The site on this CBS domain-containing protein from Actinomadura posed a problem of mixed chemistry. Nonpolar side chains on a helix lay beside loops that offered backbone hydrogen-bonding groups, glutamine amides and a charged arginine. A binder had to cover the greasy patches while accommodating the polar groups among them.

The target sequence was: MLARDIAIQVPTVTMNDSIAHAIQVMALGRLPGLIVLDERQRPRVVLPGTQVLRLAVPVAYQEDTALTRTVDEAHADVFWHEIQDMTVSECIGTHTPRPVMVKKSATLLEIATLMARQRSPLVAVVDDAGLLAGAVTLDRLMSAIALARPDD

The starting design, an 89-residue minibinder, was: SRKLIKQIRIYAESYKNFPRNLAGDPNGTLSLDIREDGEDILIRITFRAKGRTFTENVRAKKSEEEEVFEKLFEAFQKIGEMIERAKAQ

Predicted starting complex, target first:
Amino acid sequence: MLARDIAIQVPTVTMNDSIAHAIQVMALGRLPGLIVLDERQRPRVVLPGTQVLRLAVPVAYQEDTALTRTVDEAHADVFWHEIQDMTVSECIGTHTPRPVMVKKSATLLEIATLMARQRSPLVAVVDDAGLLAGAVTLDRLMSAIALARPDD
Amino acid sequence: SRKLIKQIRIYAESYKNFPRNLAGDPNGTLSLDIREDGEDILIRITFRAKGRTFTENVRAKKSEEEEVFEKLFEAFQKIGEMIERAKAQ
Repeated sequence: MLARDIAIQVPTVTMNDSIAHAIQVMALGRLPGLIVLDERQRPRVVLPGTQVLRLAVPVAYQEDTALTRTVDEAHADVFWHEIQDMTVSECIGTHTPRPVMVKKSATLLEIATLMARQRSPLVAVVDDAGLLAGAVTLDRLMSAIALARPDD
Repeated sequence: SRKLIKQIRIYAESYKNFPRNLAGDPNGTLSLDIREDGEDILIRITFRAKGRTFTENVRAKKSEEEEVFEKLFEAFQKIGEMIERAKAQ
């Protein structure tokens, strides 16, 4: 079995979309992560859901979680309103992580290895032009591995 | 229902580049016709590319928002399958 046999269509966002939009797409689709496209519709980064949060939460709070306990509910809620208009591009900054992606012809083993190494719940599938052709989720991969096991 | 309709448009629009890429037409268009029918919401998804039209219809209860988005997900998979079948012919 190959990536093209198990790939599905998933919603995507772009580098210019807001963090609020990205969170909304993830929530509506119950997605474990997002594929973020560049201006040429190529995968730019694949973000696990926790990495979307890492972009949204200030580094100071990530470095010292006790700081969050000094913020009451009202001020904490205002915080989320203030970051919602930042774009994905603005939150990533100058980092250029390589996208978690494979060609349509990738084997299940190749996909599994990439997911495990990158700790990614999904992998982008691209065509020969580098355009998004689908995605493989962990759930789809595990189902495909289970079906590849021969019955008696 | 206005919140649900906005959410449907946001979610469905996030799929638009996939059928364009699959059809090989960056100018392919995605259209949504969203109507309410009592307790139901009706969504017609139309994708047009290279002189072809691909349509899926979704009906779900407005009170079951999870079902709405599950059926939207399924509809986009079917549109992708239609595009692939058209290319193989």

Every structure and every effect on binding described here was computed by a predictive model, and none was measured. The binder met the target with its first and second helices. A script chose the mutations, and each step was made on the running best and compared with it.

The first step combined N21L and E66Y. Binder Asn21, on the first helix, had touched target Leu131 and hydrogen-bonded to the backbone of Leu132, while Glu66, on the second, had formed a salt bridge with target Arg30. The modelled interface deteriorated sharply, and the pair was dropped. Leu21 lay against target Gln41, Leu131 and Leu132 without the hydrogen bond, and Tyr66 still touched Arg30. Binder Ser14 also lost one of its hydrogen bonds to target Thr12. The lost hydrogen bonds may have contributed, but the effects of the two mutations could not be separated.

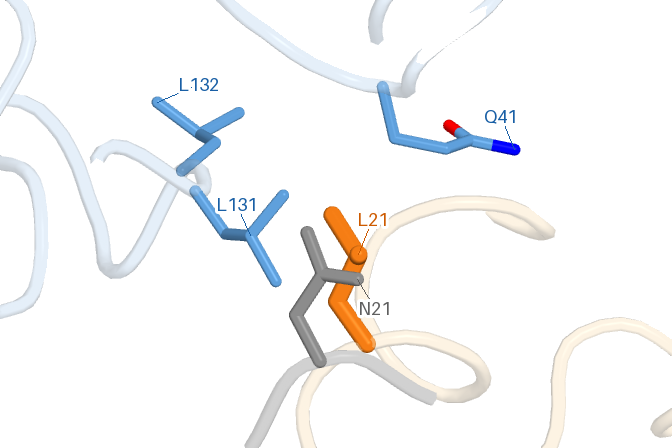
N21L beside target Gln41, Leu131 and Leu132, with the old side chain in gray, the new one in orange and the target's residues in blue. The close-ups each come from a single predicted structure, whose polar contacts are dashed; the text follows the consensus of the predictions, so the two can differ.

Next came F69Y, on the binder's second helix, where Phe69 had rested on target Leu28. The predicted effect was neutral, so phenylalanine stayed. Tyr69 covered the same leucine, and its hydroxyl found no hydrogen-bonding partner on the target, which suggested that the shared ring was the useful part.

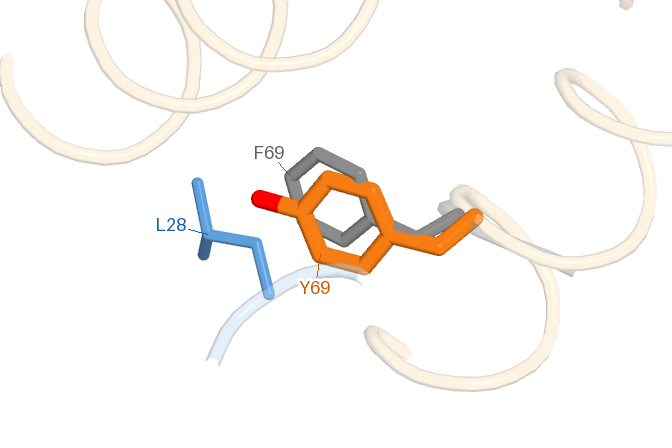
F69Y beside target Leu28.

Q7D altered a first-helix glutamine that had also leaned on target Leu28. The variant performed about as well as the running best in silico and was not kept. Asp7 retained that contact and added a hydrogen bond to target Gln24. Such a bond may bring little net gain when water can satisfy both partners equally well.

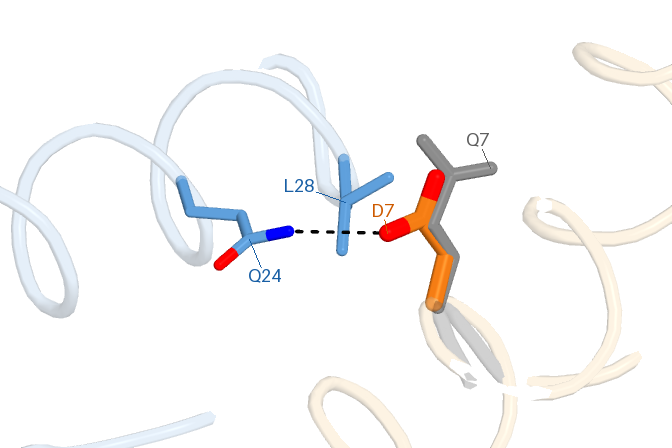
Q7D with target Gln24 and Leu28.

The following step paired F18Y with Q77R. Binder Phe18 had sat against target Gln9, Ala133 and Gly134, and binder Gln77 had touched Gln9 and hydrogen-bonded to its backbone. The predicted effect was strongly negative, and both mutations were discarded. The model could not place this variant reliably, leaving no new contacts to interpret. Both replacements were larger and might have crowded the loop around Gln9, though either could have been responsible.

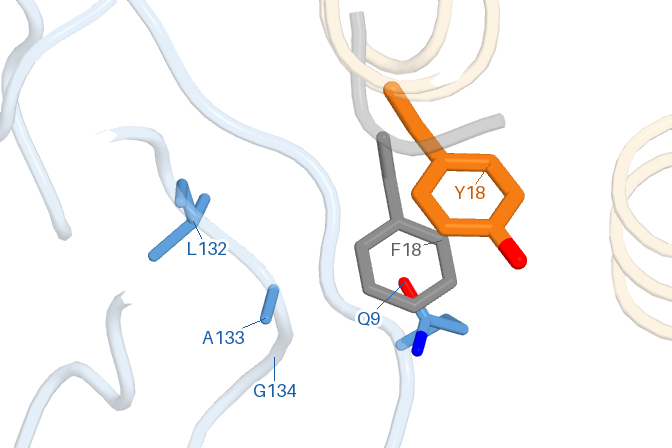
F18Y with target Gln9, Leu132, Ala133 and Gly134.

E66R reversed the charge of the binder glutamate that had paired with target Arg30. The modelled interface improved, and this design became the running best. Arg66 lay against Arg30, bringing like charges close together. Arginines can stack through their flat guanidinium groups, but the contacts did not explain the gain. The original salt bridge was evidently dispensable in the model.

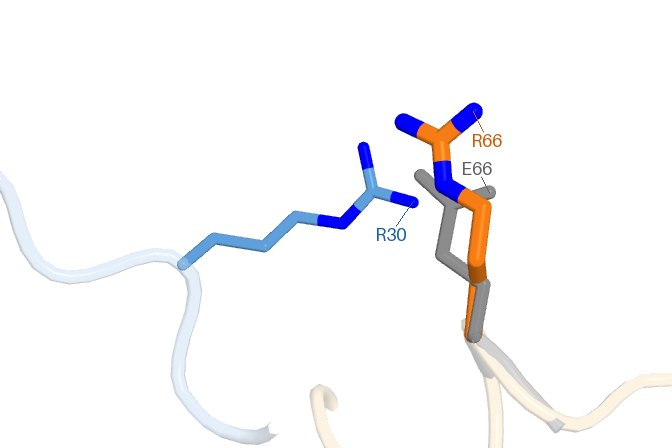
E66R next to target Arg30.

With Arg66 in place, Y15R replaced a first-helix tyrosine that had covered target Gln9, Val10 and Pro11. The variant underperformed badly in silico and was set aside. No dependable binding arrangement was predicted for it. An aromatic ring offers a broad, rigid face to a proline and its neighbouring backbone, and a flexible, charged side chain was probably a poor substitute.

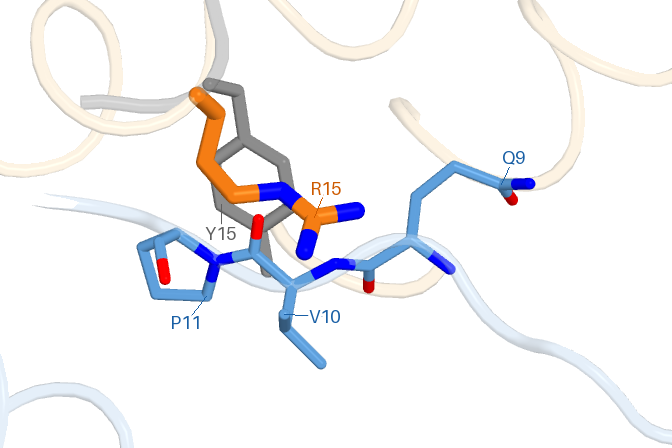
Y15R, overlaid on the earlier design's pose, with target Gln9, Val10 and Pro11.

F18T put a small polar residue in place of binder Phe18, which in the running best touched only target Gln9. The predicted effect was positive, and Thr18 was carried forward with Arg66. The threonine contacted both Gln9 and Ala133, and binder Leu22 also reached Ala133. Removing the bulky ring may have let this end of the first helix settle more comfortably against the target.

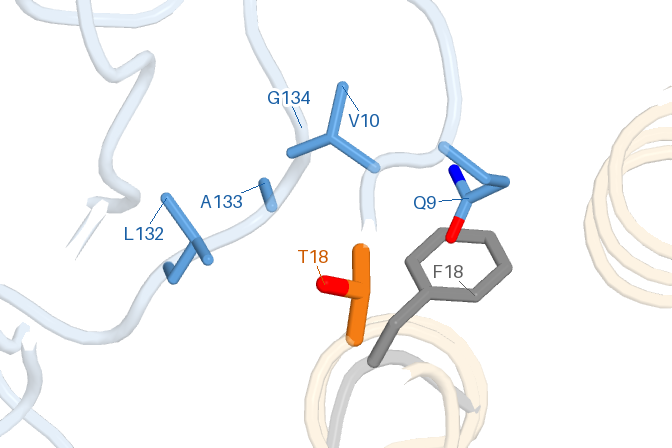
F18T among target Gln9, Val10, Leu132, Ala133 and Gly134.

The next step, Q7N, shortened the binder glutamine lying on target Leu28 by a methylene group. The modelled interface was essentially unchanged, and the running best stood. Like aspartate before it, Asn7 kept the Leu28 contact and hydrogen-bonded to target Gln24. The position appeared to tolerate different polar side chains without rewarding that bond.

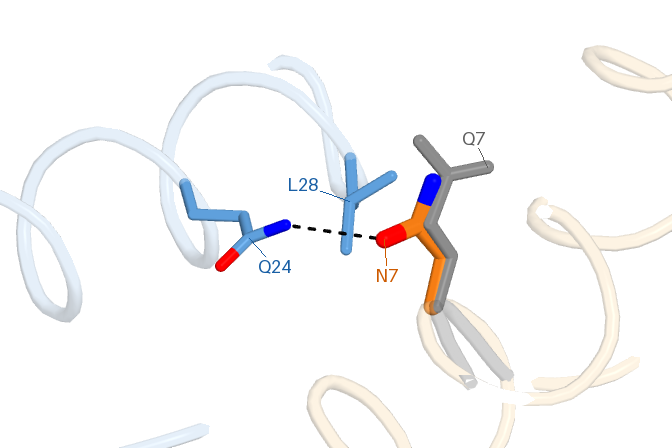
Q7N with target Gln24 and Leu28.

S14A and Y15F together removed neighbouring hydroxyl groups from the binder. Ser14 had touched target Pro11 and Val25 and hydrogen-bonded to Thr12, while Tyr15 had covered Gln9, Val10 and Pro11. In silico the pair made no appreciable difference, and it was not adopted. Ala14 kept the nonpolar contacts and the backbone-to-backbone bond with Thr12, although serine's additional bond to that residue disappeared. Phe15 covered the same stretch as tyrosine. Neither hydroxyl seemed essential.

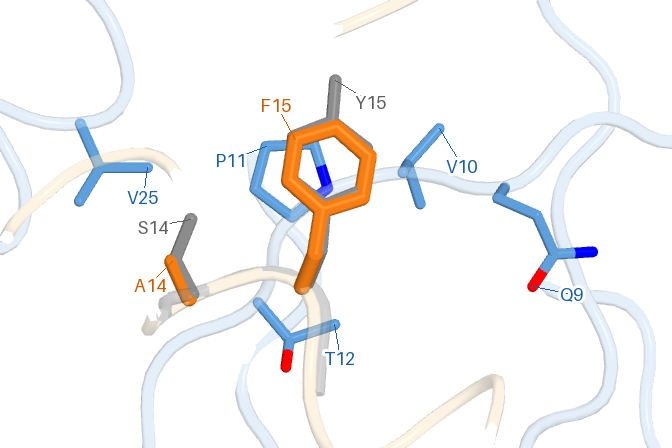
S14A and Y15F with target Gln9, Val10, Pro11, Thr12 and Val25.

I10N was then tried with F69L. Binder Ile10 had pressed against target Gln24, and Phe69 against Leu28, both on the target's helix. The modelled interface deteriorated greatly, so the original residues remained. Asn10 only grazed target His21, Leu69 still reached Leu28, and binder Ser14 lost contact with target Val25. Reduced nonpolar coverage of the helix was a plausible cause, but the loss could not be assigned to either mutation.

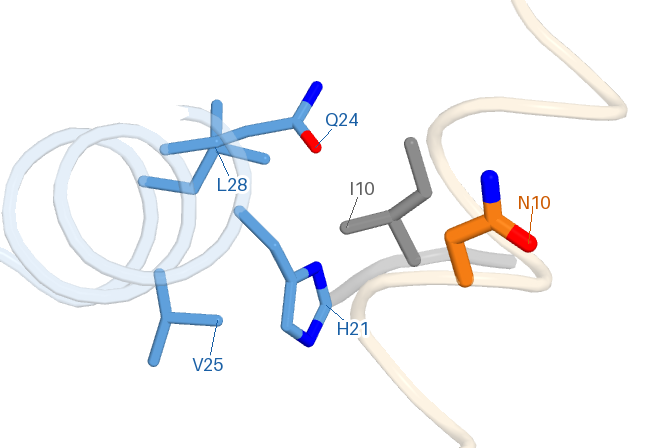
I10N with target His21, Gln24, Val25 and Leu28.

Y15S exchanged the binder ring lying over target Gln9, Val10 and Pro11 for a short side chain bearing a hydroxyl. The predicted effect was heavily negative, and tyrosine was retained. As with arginine here, the model found no trustworthy placement for the binder. Since phenylalanine had been tolerated, the aromatic surface was most likely what both serine and arginine lacked.

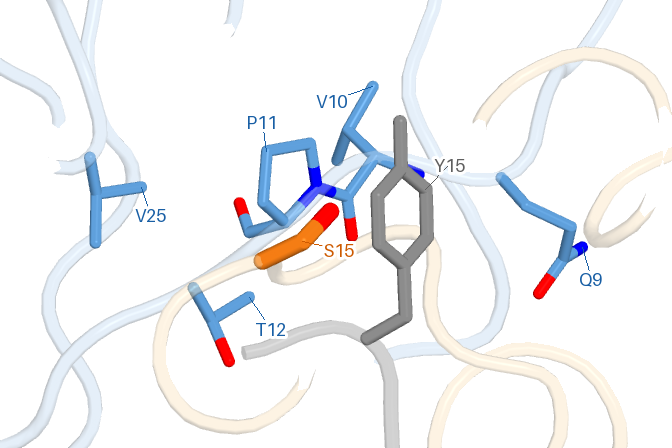
Y15S, overlaid on the earlier design's pose, with target Gln9, Val10, Pro11, Thr12 and Val25.

Y11A trimmed another first-helix tyrosine, one that had spanned target Pro11, Leu28 and Gly29. This variant underperformed the running best in silico and was dropped. Ala11 touched only Leu28. A methyl group was presumably too small to fill the space between the target's loop and helix.

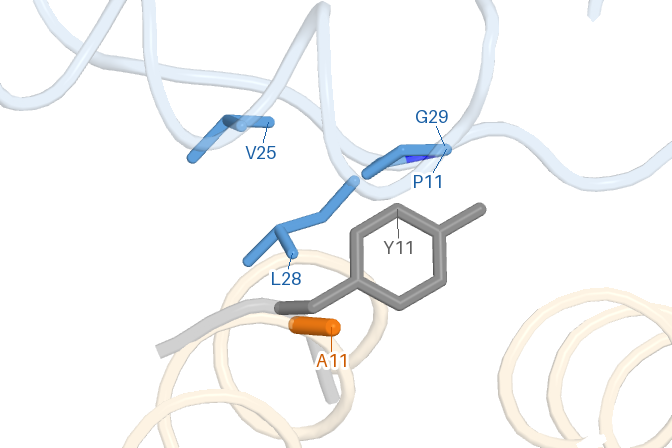
Y11A with target Pro11, Val25, Leu28 and Gly29.

Y11M replaced the same binder tyrosine, with its contacts to target Pro11, Leu28 and Gly29, by a flexible nonpolar chain. The modelled interface held level, and Tyr11 stayed. Met11 reached Pro11, Val25 and Leu28, giving up Gly29. Taken with the alanine result, this suggested that the position needed hydrophobic bulk but not necessarily a ring.

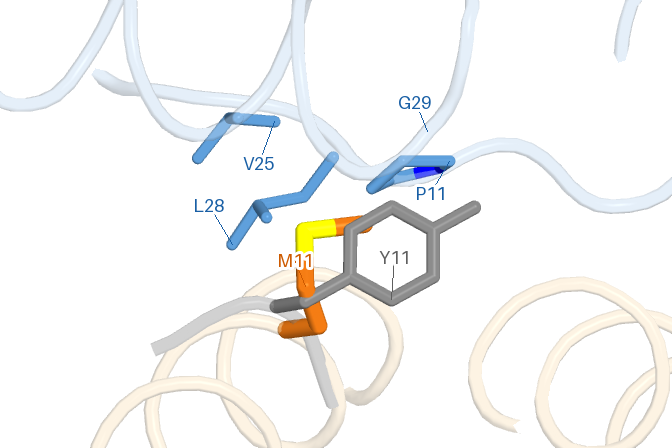
Y11M with target Pro11, Val25, Leu28 and Gly29.

Q7N then returned alongside Y15W. Binder Gln7 had been touching target Leu28, and Tyr15 the stretch from Gln9 to Pro11. The pair outperformed the running best in silico, and both mutations were carried forward. Asn7 touched Leu28 without bonding to Gln24, and Trp15 covered the same residues as tyrosine had. Binder Thr18 gained a hydrogen bond to the backbone of target Val10 while leaving Ala133, and binder Tyr11 and Ser14 lost contact with target Pro11. Because Q7N alone had been neutral on the same background, tryptophan was the likelier source of the gain. Its broader ring may have covered the loop better and shifted the helix enough to allow the new bond.

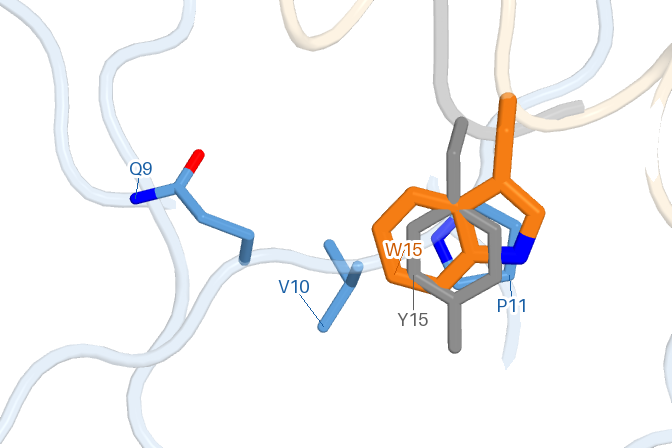
Y15W over target Gln9, Val10 and Pro11.

S14A was tested by itself on that design, in which binder Ser14 touched target Val25 and shared a backbone-to-backbone hydrogen bond with Thr12. The predicted effect was negligible, and serine was kept. Ala14 preserved both interactions, as expected for a bond made by the main chain and a contact that a small side chain could supply.

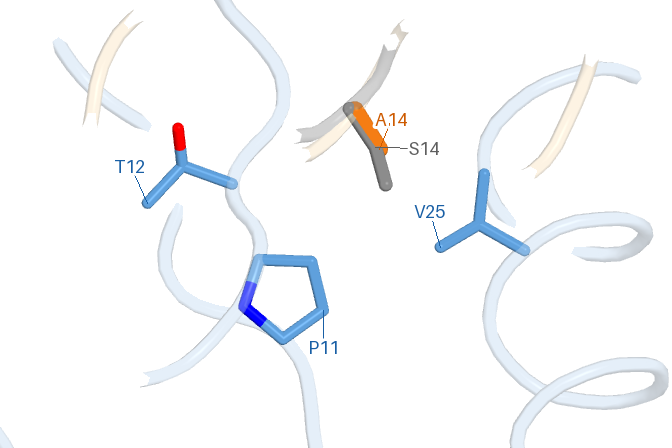
S14A with target Pro11, Thr12 and Val25.

The best design overall carried Q7N, Y15W, F18T and E66R. It far outperformed the starting design in silico, and its interface was predicted with confidence.

Its sequence was: SRKLIKNIRIYAESWKNTPRNLAGDPNGTLSLDIREDGEDILIRITFRAKGRTFTENVRAKKSEEREVFEKLFEAFQKIGEMIERAKAQ

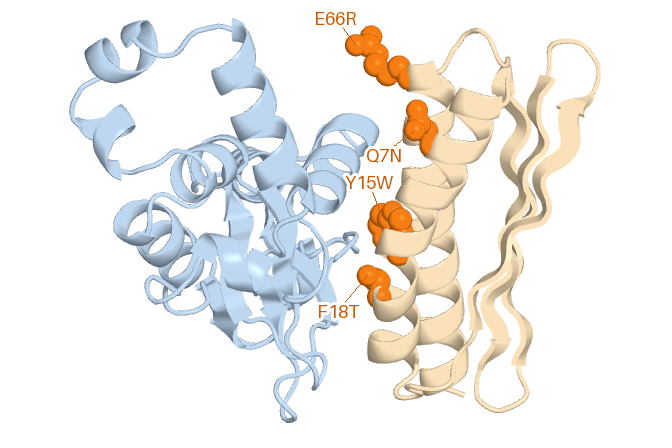
The whole final complex, with the target in pale blue, the binder in pale orange and the side chains that differ from the start as orange spheres.

For this target, the predictions favor a binder helix laid along the loop from Gln9 to Thr12 and the neighbouring helix bearing Gln24, Val25 and Leu28. Binder position 15 calls for an aromatic ring over Gln9, Val10 and Pro11, with tryptophan in the best design, and position 11 for a large hydrophobic side chain such as tyrosine or methionine. Small residues suit position 14, where serine or alanine supports the backbone bond to Thr12, and position 18, where threonine can bond to the backbone of Val10. Arginine is favored over glutamate at position 66, for reasons that remain unclear. Position 7 accepts glutamine, asparagine or aspartate, and position 69 either phenylalanine or tyrosine against Leu28. Ile10 on the target's helix and Gln77 at the Gln9 backbone are prudent to keep, although each was changed only as part of a pair. The predictions argue against arginine or serine at position 15, alanine at position 11, and the combinations N21L with E66Y, F18Y with Q77R, and I10N with F69L.